# Editing a nanobody against a HicB-like antitoxin domain protein

The target is the HicB-like antitoxin of toxin-antitoxin system domain-containing protein from unclassified Candidatus Dependentiae.

Target sequence: MESKKKYKSLNYYLSLPWTYTVEQVSDKDKNKIYVVRVNELPGICTDATSLDEAIKLIKEPMKAAFEFYMENGEDIPQPVKEEDFKGNIAYRTTSRRHYLISKEAKEKEQSLSQVIDNLIDSALVHKHRSS

Starting nanobody, numbered sequentially along the chain: DVQLVESGGGSVQAGGSLRLSCAASGRTSGIFYYAWFRQAPGKEREFVVAIYLKRGSTSYADSVKGRFTISVDNAKDTVYLQMNSLKPEDTAVYYCAAIRASPSGKDPRLYWGLGTQVTVSS

The predicted pose of the binder on its target:
């Protein structure tokens, strides 16, 4: 017998910090409309004349999606928050990369962690801040 | 890839009845959920009723319980809304909605119809 997945309540899943992609577009008559998609449930997408209405409108479809996953024994996609990540990373790499990072740390009088942070910030934080 | 077309709307006196239809076409084989929503002038669109096809279970908004009945003809991929004892506050555009997923149980996707007008005169 396969083990049965344990699910929380529908209200629990509805209360999670879901994220949305929002586009403001003009319809065929030049009226402004909002297209809203639940990022973690990308098929749950609608349009409405206000953002607040669009978010309210998708609640019942979201409940239907949760029940569908439950009936099929599937994991329900869940949003994540930045604070759920404690910053502890286990990283195994080549001797070459370890040497290069250590050399950089010595040259800049920084810890290995500081060098890694600088590399990550330059590649990822700058990328996400520029448009 | 799923299209929903509502029909059966119209004008009726308070206390009367109407039956709405919503025909689904396209890739209908993965539909597991139908619902009716409505939007009165100047108000937000609100939930009216839903049916889950696998269990056949239904969920009604309190304001329509005992007066409205949802049903499905799976052979025709058509959902119906029987509306009895209509009140002026039932005046709205009624929208059909459906959710489809692939046979593997992935990617539930929501589809809307264009709506049909129901007007209830006092």
């Amino acid at each position: 017998m396969e083990s049965k997945k344990k699910y929380k309540s529908l209200n629990y899943y509805l209360s999670l910090p879901w994220t949305y992609t929002v586009e403001q577009v003009s319809d065929k008559d030049k009226n402004k409309i909002y297209v809203v998609r639940v990022n973690e449930l990308p098929g749950i997408c609608t349009d409405a004349t206000s953002l607040d209405e669009a978010i309210k409108l998708i609640k019942e479809p979201m409940k239907a999606a949760f029940e569908f996953y439950m009936e099929n024994g599937e994991d329900i996609p869940q949003p994540v928050k930045e604070e759920d990540f404690k910053g502890n990373i286990a990283y195994r790499t080549t001797s070459r990369r370890h040497y290069l990072i250590s050399k950089e740390a010595k040259e800049k009088e920084q810890s290995l962690s500081q060098v890694i942070d600088n590399l990550i910030d330059s590649a990822l934080v700058h990328k996400h801040r520029s448009s | 890839d799923v299209q929903l077309v509502e029909s059966g709307g119209g004008s009726v006196q308070a206390g009367g009845s109407l039956r709405l239809s919503c025909a689904a076409s396209g890739r209908t084989s993965g539909i597991f959920y139908y619902a009716w929503f409505r939007q009165a002038p100047g108000k937000e669109r609100e939930f009216v009723v839903a049916i889950y096809l696998k269990r056949g279970s239904t969920s009604y908004a309190d304001s329509v319980k005992g007066r409205f009945t949802i049903s499905v003809d799976n052979a025709k991929d058509t959902v119906y809304l029987q509306m009895n004892s209509l009140k002026p506050e039932d005046t709205a555009v009624y929208y059909c909605a459906a959710i489809r997923a692939s046979p593997s149980g992935k990617d539930p996707r929501l589809y809307w119809g264009l709506g049909t007008q129901v007007t209830v005169s006092s």

All structures and outcomes described here are computational predictions, not measurements.

1. The edit Y33F, in the binder's CDR1, is predicted to be very harmful. In the starting design, which is the first incumbent, Y33 rests against A64 on a target helix. Phenylalanine keeps the aromatic ring and removes only the hydroxyl, yet the nanobody can no longer be placed on the target with confidence. This suggests that the hydroxyl matters, although a contact with alanine does not explain why. The incumbent stays.

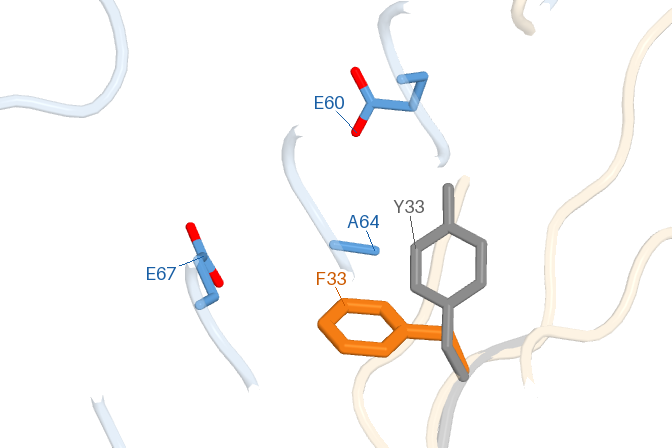
Y33F is laid onto the incumbent's pose near target E60, A64 and E67, with the old side chain in gray, the new one in orange and target residues in blue. Throughout, dashed lines are the polar contacts of just the one model drawn; only those that persist from model to model count as bonds in the text.

2. In CDR3, R109Y is predicted to do severe harm. The binder's R109 lies against G43 in a target loop, whereas the tyrosine variant has no reliable binding arrangement. Glycine leaves the target backbone exposed, and a flexible arginine may fit along it more easily than a rigid ring can. R109 is retained.

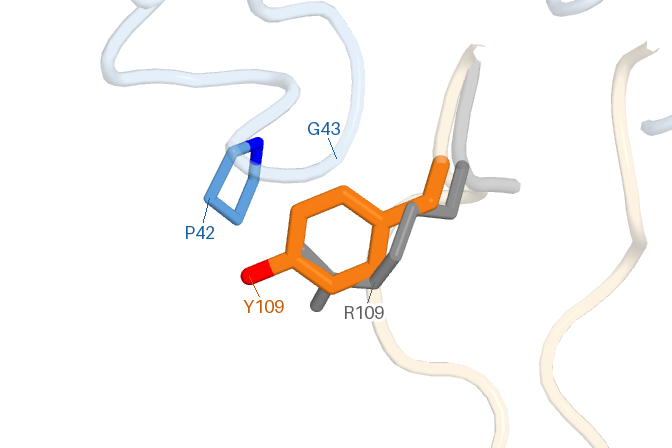
R109Y is overlaid on the incumbent's pose beside target P42 and G43.

3. The prediction for Y33S is strongly harmful. Serine offers a hydroxyl on a much shorter side chain, without the ring that tyrosine brings to target A64, and the modelled complex becomes uncertain. Read alongside trial 1, this suggests that neither a ring nor a hydroxyl is sufficient alone. The edit is dropped.

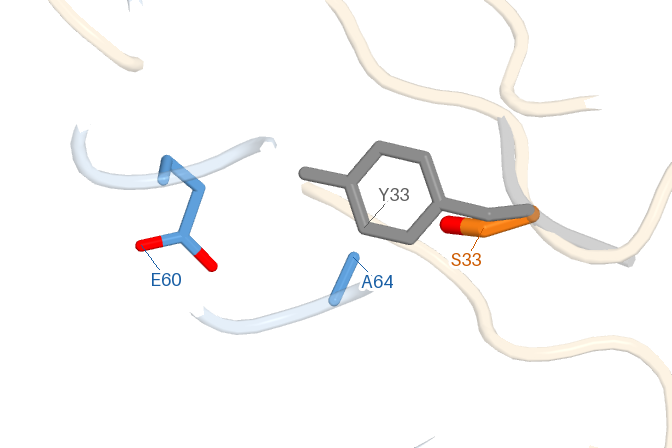
Y33S is shown in the incumbent's pose with target E60 and A64.

4. R55K, in CDR2, is predicted to be harmless, leaving the design about level with the incumbent. The binder's R55 forms salt bridges with target E67 and E71. Lysine keeps the positive charge and still leans on E71, but makes neither bridge. Elsewhere, binder L110 loses contact with target I44, and binder E44 is no longer near the like-charged target D52. Either the bridges contribute little or these changes offset one another. With no clear gain, the incumbent stands.

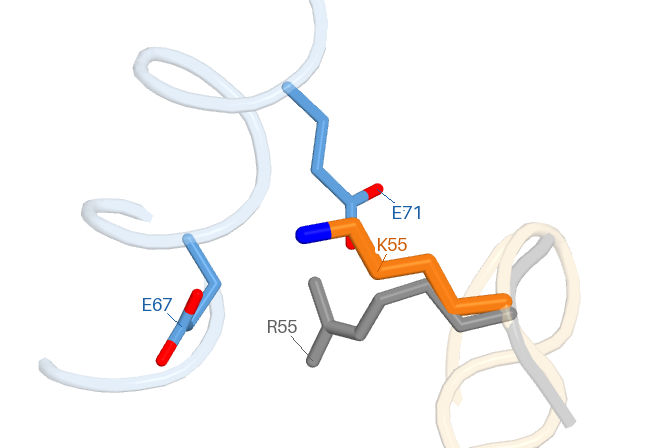
R55K appears next to target E67 and E71.

5. Y33H comes out as very harmful in the prediction. Histidine is aromatic and can form hydrogen bonds, but its ring is smaller than tyrosine's and its polar atoms sit in different places. Where Y33 gives a defined contact with target A64, H33 gives no dependable docking, so a broad chemical resemblance seems insufficient. Tyrosine remains.

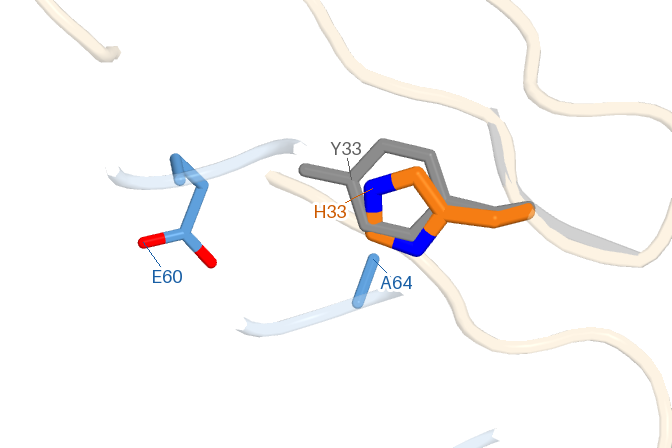
Y33H is superimposed on the incumbent's pose alongside target E60 and A64.

6. The CDR3 edit P108Y is predicted to be highly harmful. The binder's P108 sits on a hydrophobic patch formed by the target's helical residues A65, F68 and Y69. An aromatic side chain might seem a natural partner for them, but with tyrosine the binder's placement is unresolved. The large ring or its polar tip may be hard to accommodate, and the edit is discarded.

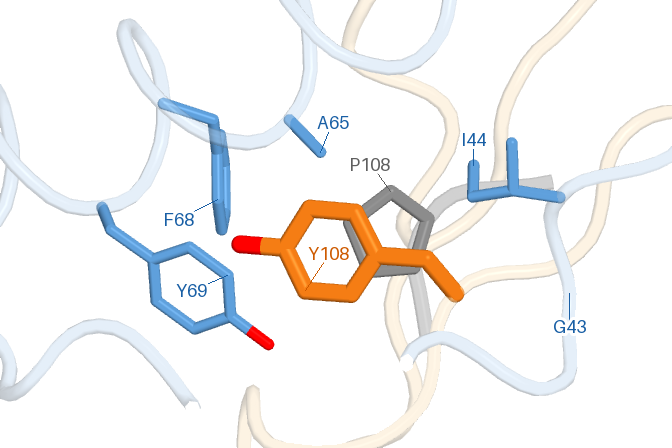
P108Y is drawn with target G43, I44, A65, F68 and Y69.

7. For S104T, also in CDR3, the predicted effect is harmful. The binder's S104 only grazes target E74, and threonine makes no consistent target contact. Binder E44 also ceases to lie near target D52, which should, if anything, ease repulsion. These contacts do not explain the result, though threonine's branched side chain might disturb the loop's shape. The incumbent keeps serine.

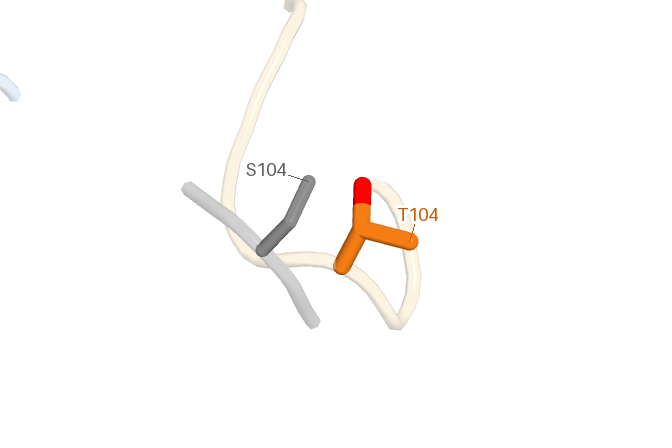
S104T is shown with no target residue close enough to draw.

8. Y52G, in CDR2, is predicted to be severely harmful. The binder's Y52 lies against target A64 and E67, and without its side chain the nanobody finds no convincing position. Glycine both removes packing surface and frees the backbone, and either could contribute to the loss. The incumbent is unchanged.

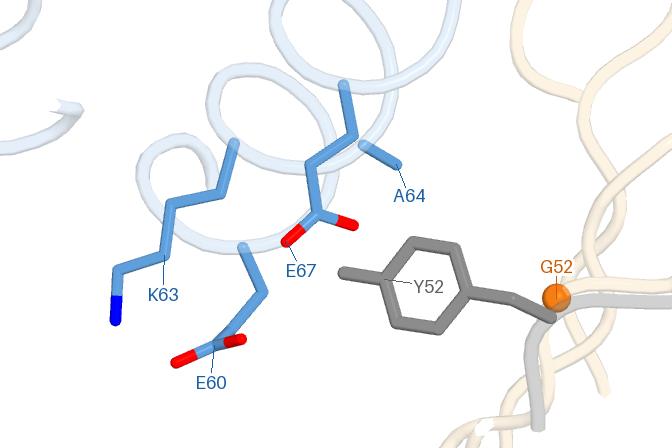
Y52G is viewed with target E60, K63, A64 and E67.

9. Great harm is predicted for Y52F. Phenylalanine preserves a ring that could in principle cover target A64 and E67, yet no trustworthy complex emerges. As at binder position 33, the ring alone appears inadequate. The hydroxyl may help to orient it beside the target's polar side chains, although the incumbent shows no hydrogen bond from Y52 to the target. Y52 stays.

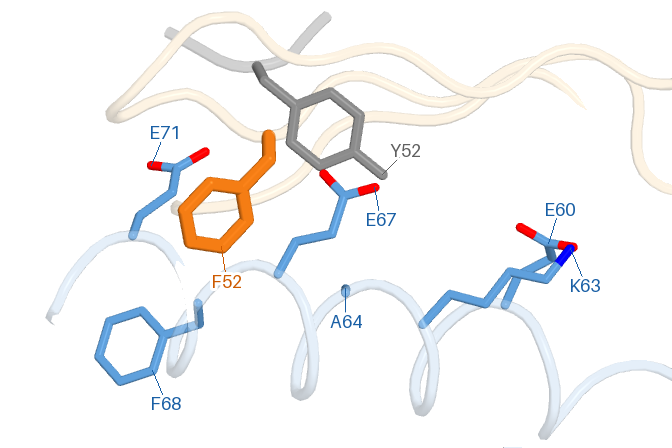
Y52F is pictured among target E60, K63, A64, E67, F68 and E71.

10. With Y52D, the prediction is again very harmful. The packing of Y52 on target A64 and E67 gives way to an uncertain binding mode. Aspartate would bring a negative charge toward E67, but repulsion cannot account for the results with uncharged glycine and phenylalanine. The inference that covers all three is that this position favors tyrosine's combination of ring and hydroxyl. The edit is set aside.

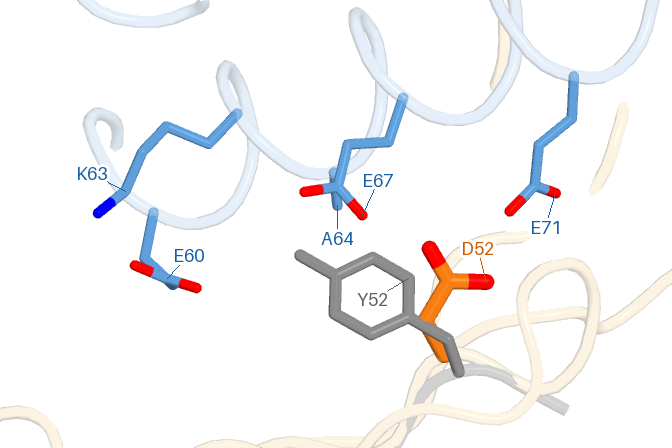
Y52D is laid onto the incumbent's pose near target E60, K63, A64, E67 and E71.

11. The CDR3 edit P108L is predicted to be helpful. Leucine meets the same target residues as proline, A65, F68 and Y69, while the close approach of binder E44 to the like-charged target D52 disappears. That separation also occurs in trials 4 and 7 without benefit, so a better local fit is the likelier explanation. A flexible aliphatic side chain may fill this patch more fully than proline without the bulk of tyrosine. The P108L design becomes the incumbent.

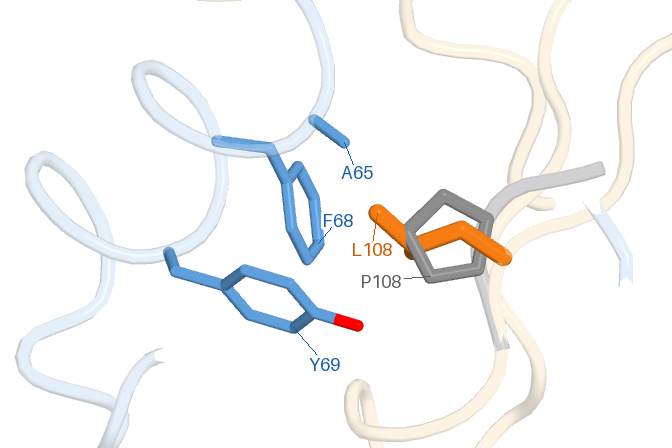
P108L is shown against target A65, F68 and Y69.

12. For I99L, in CDR3, the predicted effect is helpful. The binder's I99 touches target P61, and leucine keeps that contact while also reaching A64. In addition, binder K106 now settles against target E74. The two side chains are the same size, so moving the branch point away from the backbone plausibly gives a shape better matched to this nonpolar stretch of helix. The incumbent now carries I99L+P108L.

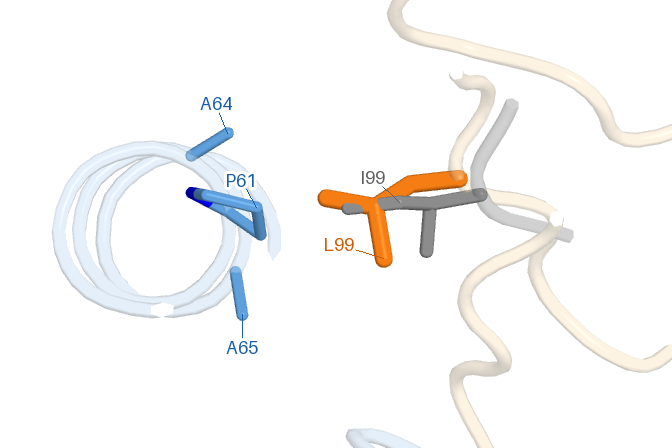
I99L is drawn beside target P61, A64 and A65.

13. K106N, in CDR3, is harmful according to the prediction. In the incumbent, K106 makes a backbone hydrogen bond with target Y69 and lies along target E74, whereas asparagine only brushes those residues. Lysine's length and positive charge probably suit the acidic E74, and that pairing may also hold the backbone in position for the hydrogen bond. K106 is kept.

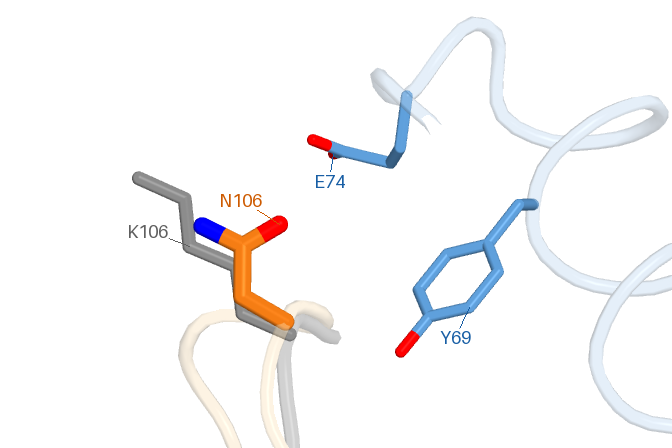
K106N appears with target Y69 and E74.

14. The CDR3 edit L110V is predicted to be harmful. The binder's L110 forms a backbone-to-backbone hydrogen bond with target G43 and nestles against I44 and P61. Valine preserves all of this and adds target C45. Elsewhere, binder F37 gains contact with target E60 and binder Q39 hydrogen-bonds to target E53, while binder K106 loses its packing against target E74. That loss, or a poorer fit of the shorter side chain, may outweigh the gains, but the contacts do not settle the matter. Extra contacts need not mean a better design, and L110 remains.

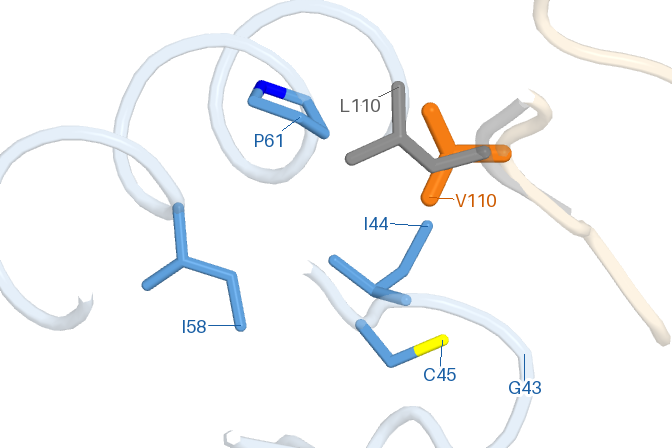
L110V is seen among target G43, I44, C45, I58 and P61.

15. In CDR2, R55G is predicted to be helpful. The salt bridges that R55 makes in the starting design are absent in the incumbent, where it merely skims target E71. Glycine has no stable target contact of its own, but binder Y33 now reaches target P61. Removing a long, little-used side chain, or allowing the backbone more freedom, may let neighboring loops sit better. This agrees with trial 4, where the bridges are lost at no clear cost. The incumbent becomes R55G+I99L+P108L.

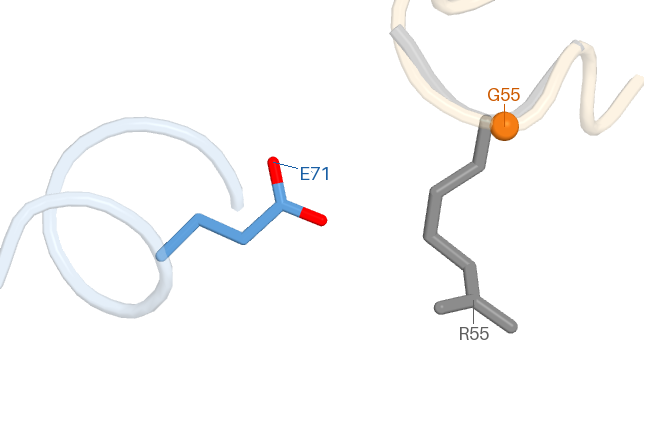
R55G is shown near target E71.

16. Y33N, in CDR1, has a very harmful predicted effect. The binder's Y33 now spans target P61 and A64, and replacing it with asparagine leaves the nanobody's position in doubt. A small amide can form hydrogen bonds but offers little surface to those nonpolar residues. Together with the phenylalanine, serine and histidine results, this points to a need for the whole tyrosine side chain. The incumbent holds.

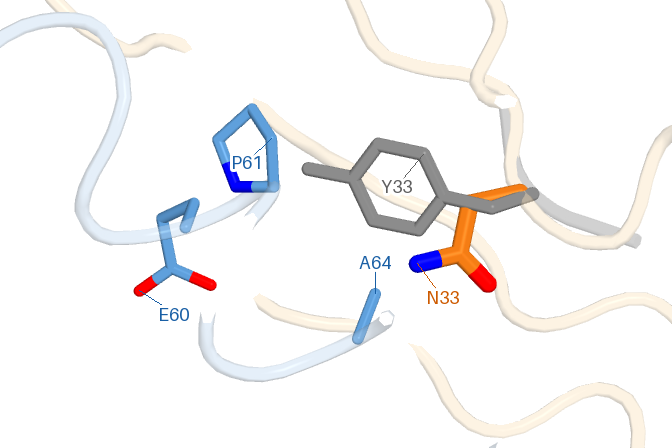
Y33N is overlaid on the incumbent's pose with target E60, P61 and A64.

17. The prediction for R109S, in CDR3, is harmful. Arginine rests on target G43, which serine scarcely reaches. Binder K54 gains a salt bridge with target E71, but binder Y33 loses its contact with target P61. Since both small serine and bulky tyrosine fare worse than arginine, the position may need length combined with flexibility, or the positive charge. The edit is not carried forward.

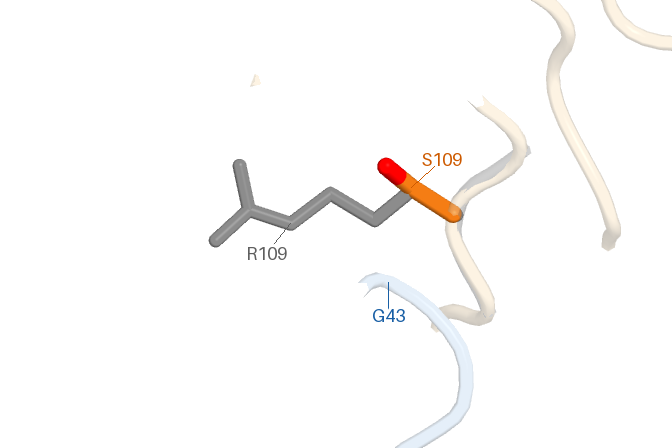
R109S is drawn beside target G43.

The best design overall is R55G+I99L+P108L, which is predicted to be far better than the start and has a confidently modelled interface.

Final sequence: DVQLVESGGGSVQAGGSLRLSCAASGRTSGIFYYAWFRQAPGKEREFVVAIYLKGGSTSYADSVKGRFTISVDNAKDTVYLQMNSLKPEDTAVYYCAALRASPSGKDLRLYWGLGTQVTVSS

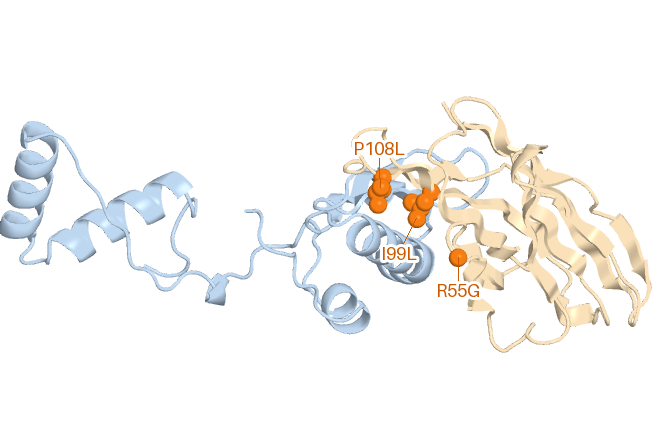
The final complex shows the target in pale blue and the binder in pale orange, with the edits R55G+I99L+P108L as orange spheres.

What this target wants from a binder, according to the predictions, is chiefly a close fit to the nonpolar helical surface formed by its P61, A64, A65, F68 and Y69. Leucine is favored at binder position 108, against target A65, F68 and Y69, and at position 99, against target P61, although the added contact of L99 with A64 does not persist in the final model. Tyrosine is favored at binder position 33, over target P61 and A64, and at position 52. In the final model, Y52 lies against target E67, F68 and E71 and hydrogen-bonds to E71, suggesting a role for its hydroxyl.

Along the target's loops, the predictions favor keeping binder K106 beside target E74 and R109 against target G43. They also favor L110, which pairs its backbone with target G43 and covers I44 and P61. Binder position 55 appears to need no side chain, despite the acidic target residues nearby.

Other parts of the modelled interface are never edited, so their preferences are untested. Binder F32 and A101 meet target F68. From the binder's framework, F37 touches target L57 and P61, F47 touches E60, and W112 hydrogen-bonds to T46, while binder E44 and R45 form salt bridges with target K56 and D47, respectively.

The predictions argue against replacing binder Y33 or Y52, even with phenylalanine, against tyrosine at 108 or 109, and against the shorter side chains tried at 106, 109 and 110. They also disfavor threonine at 104, although that position hardly meets the target.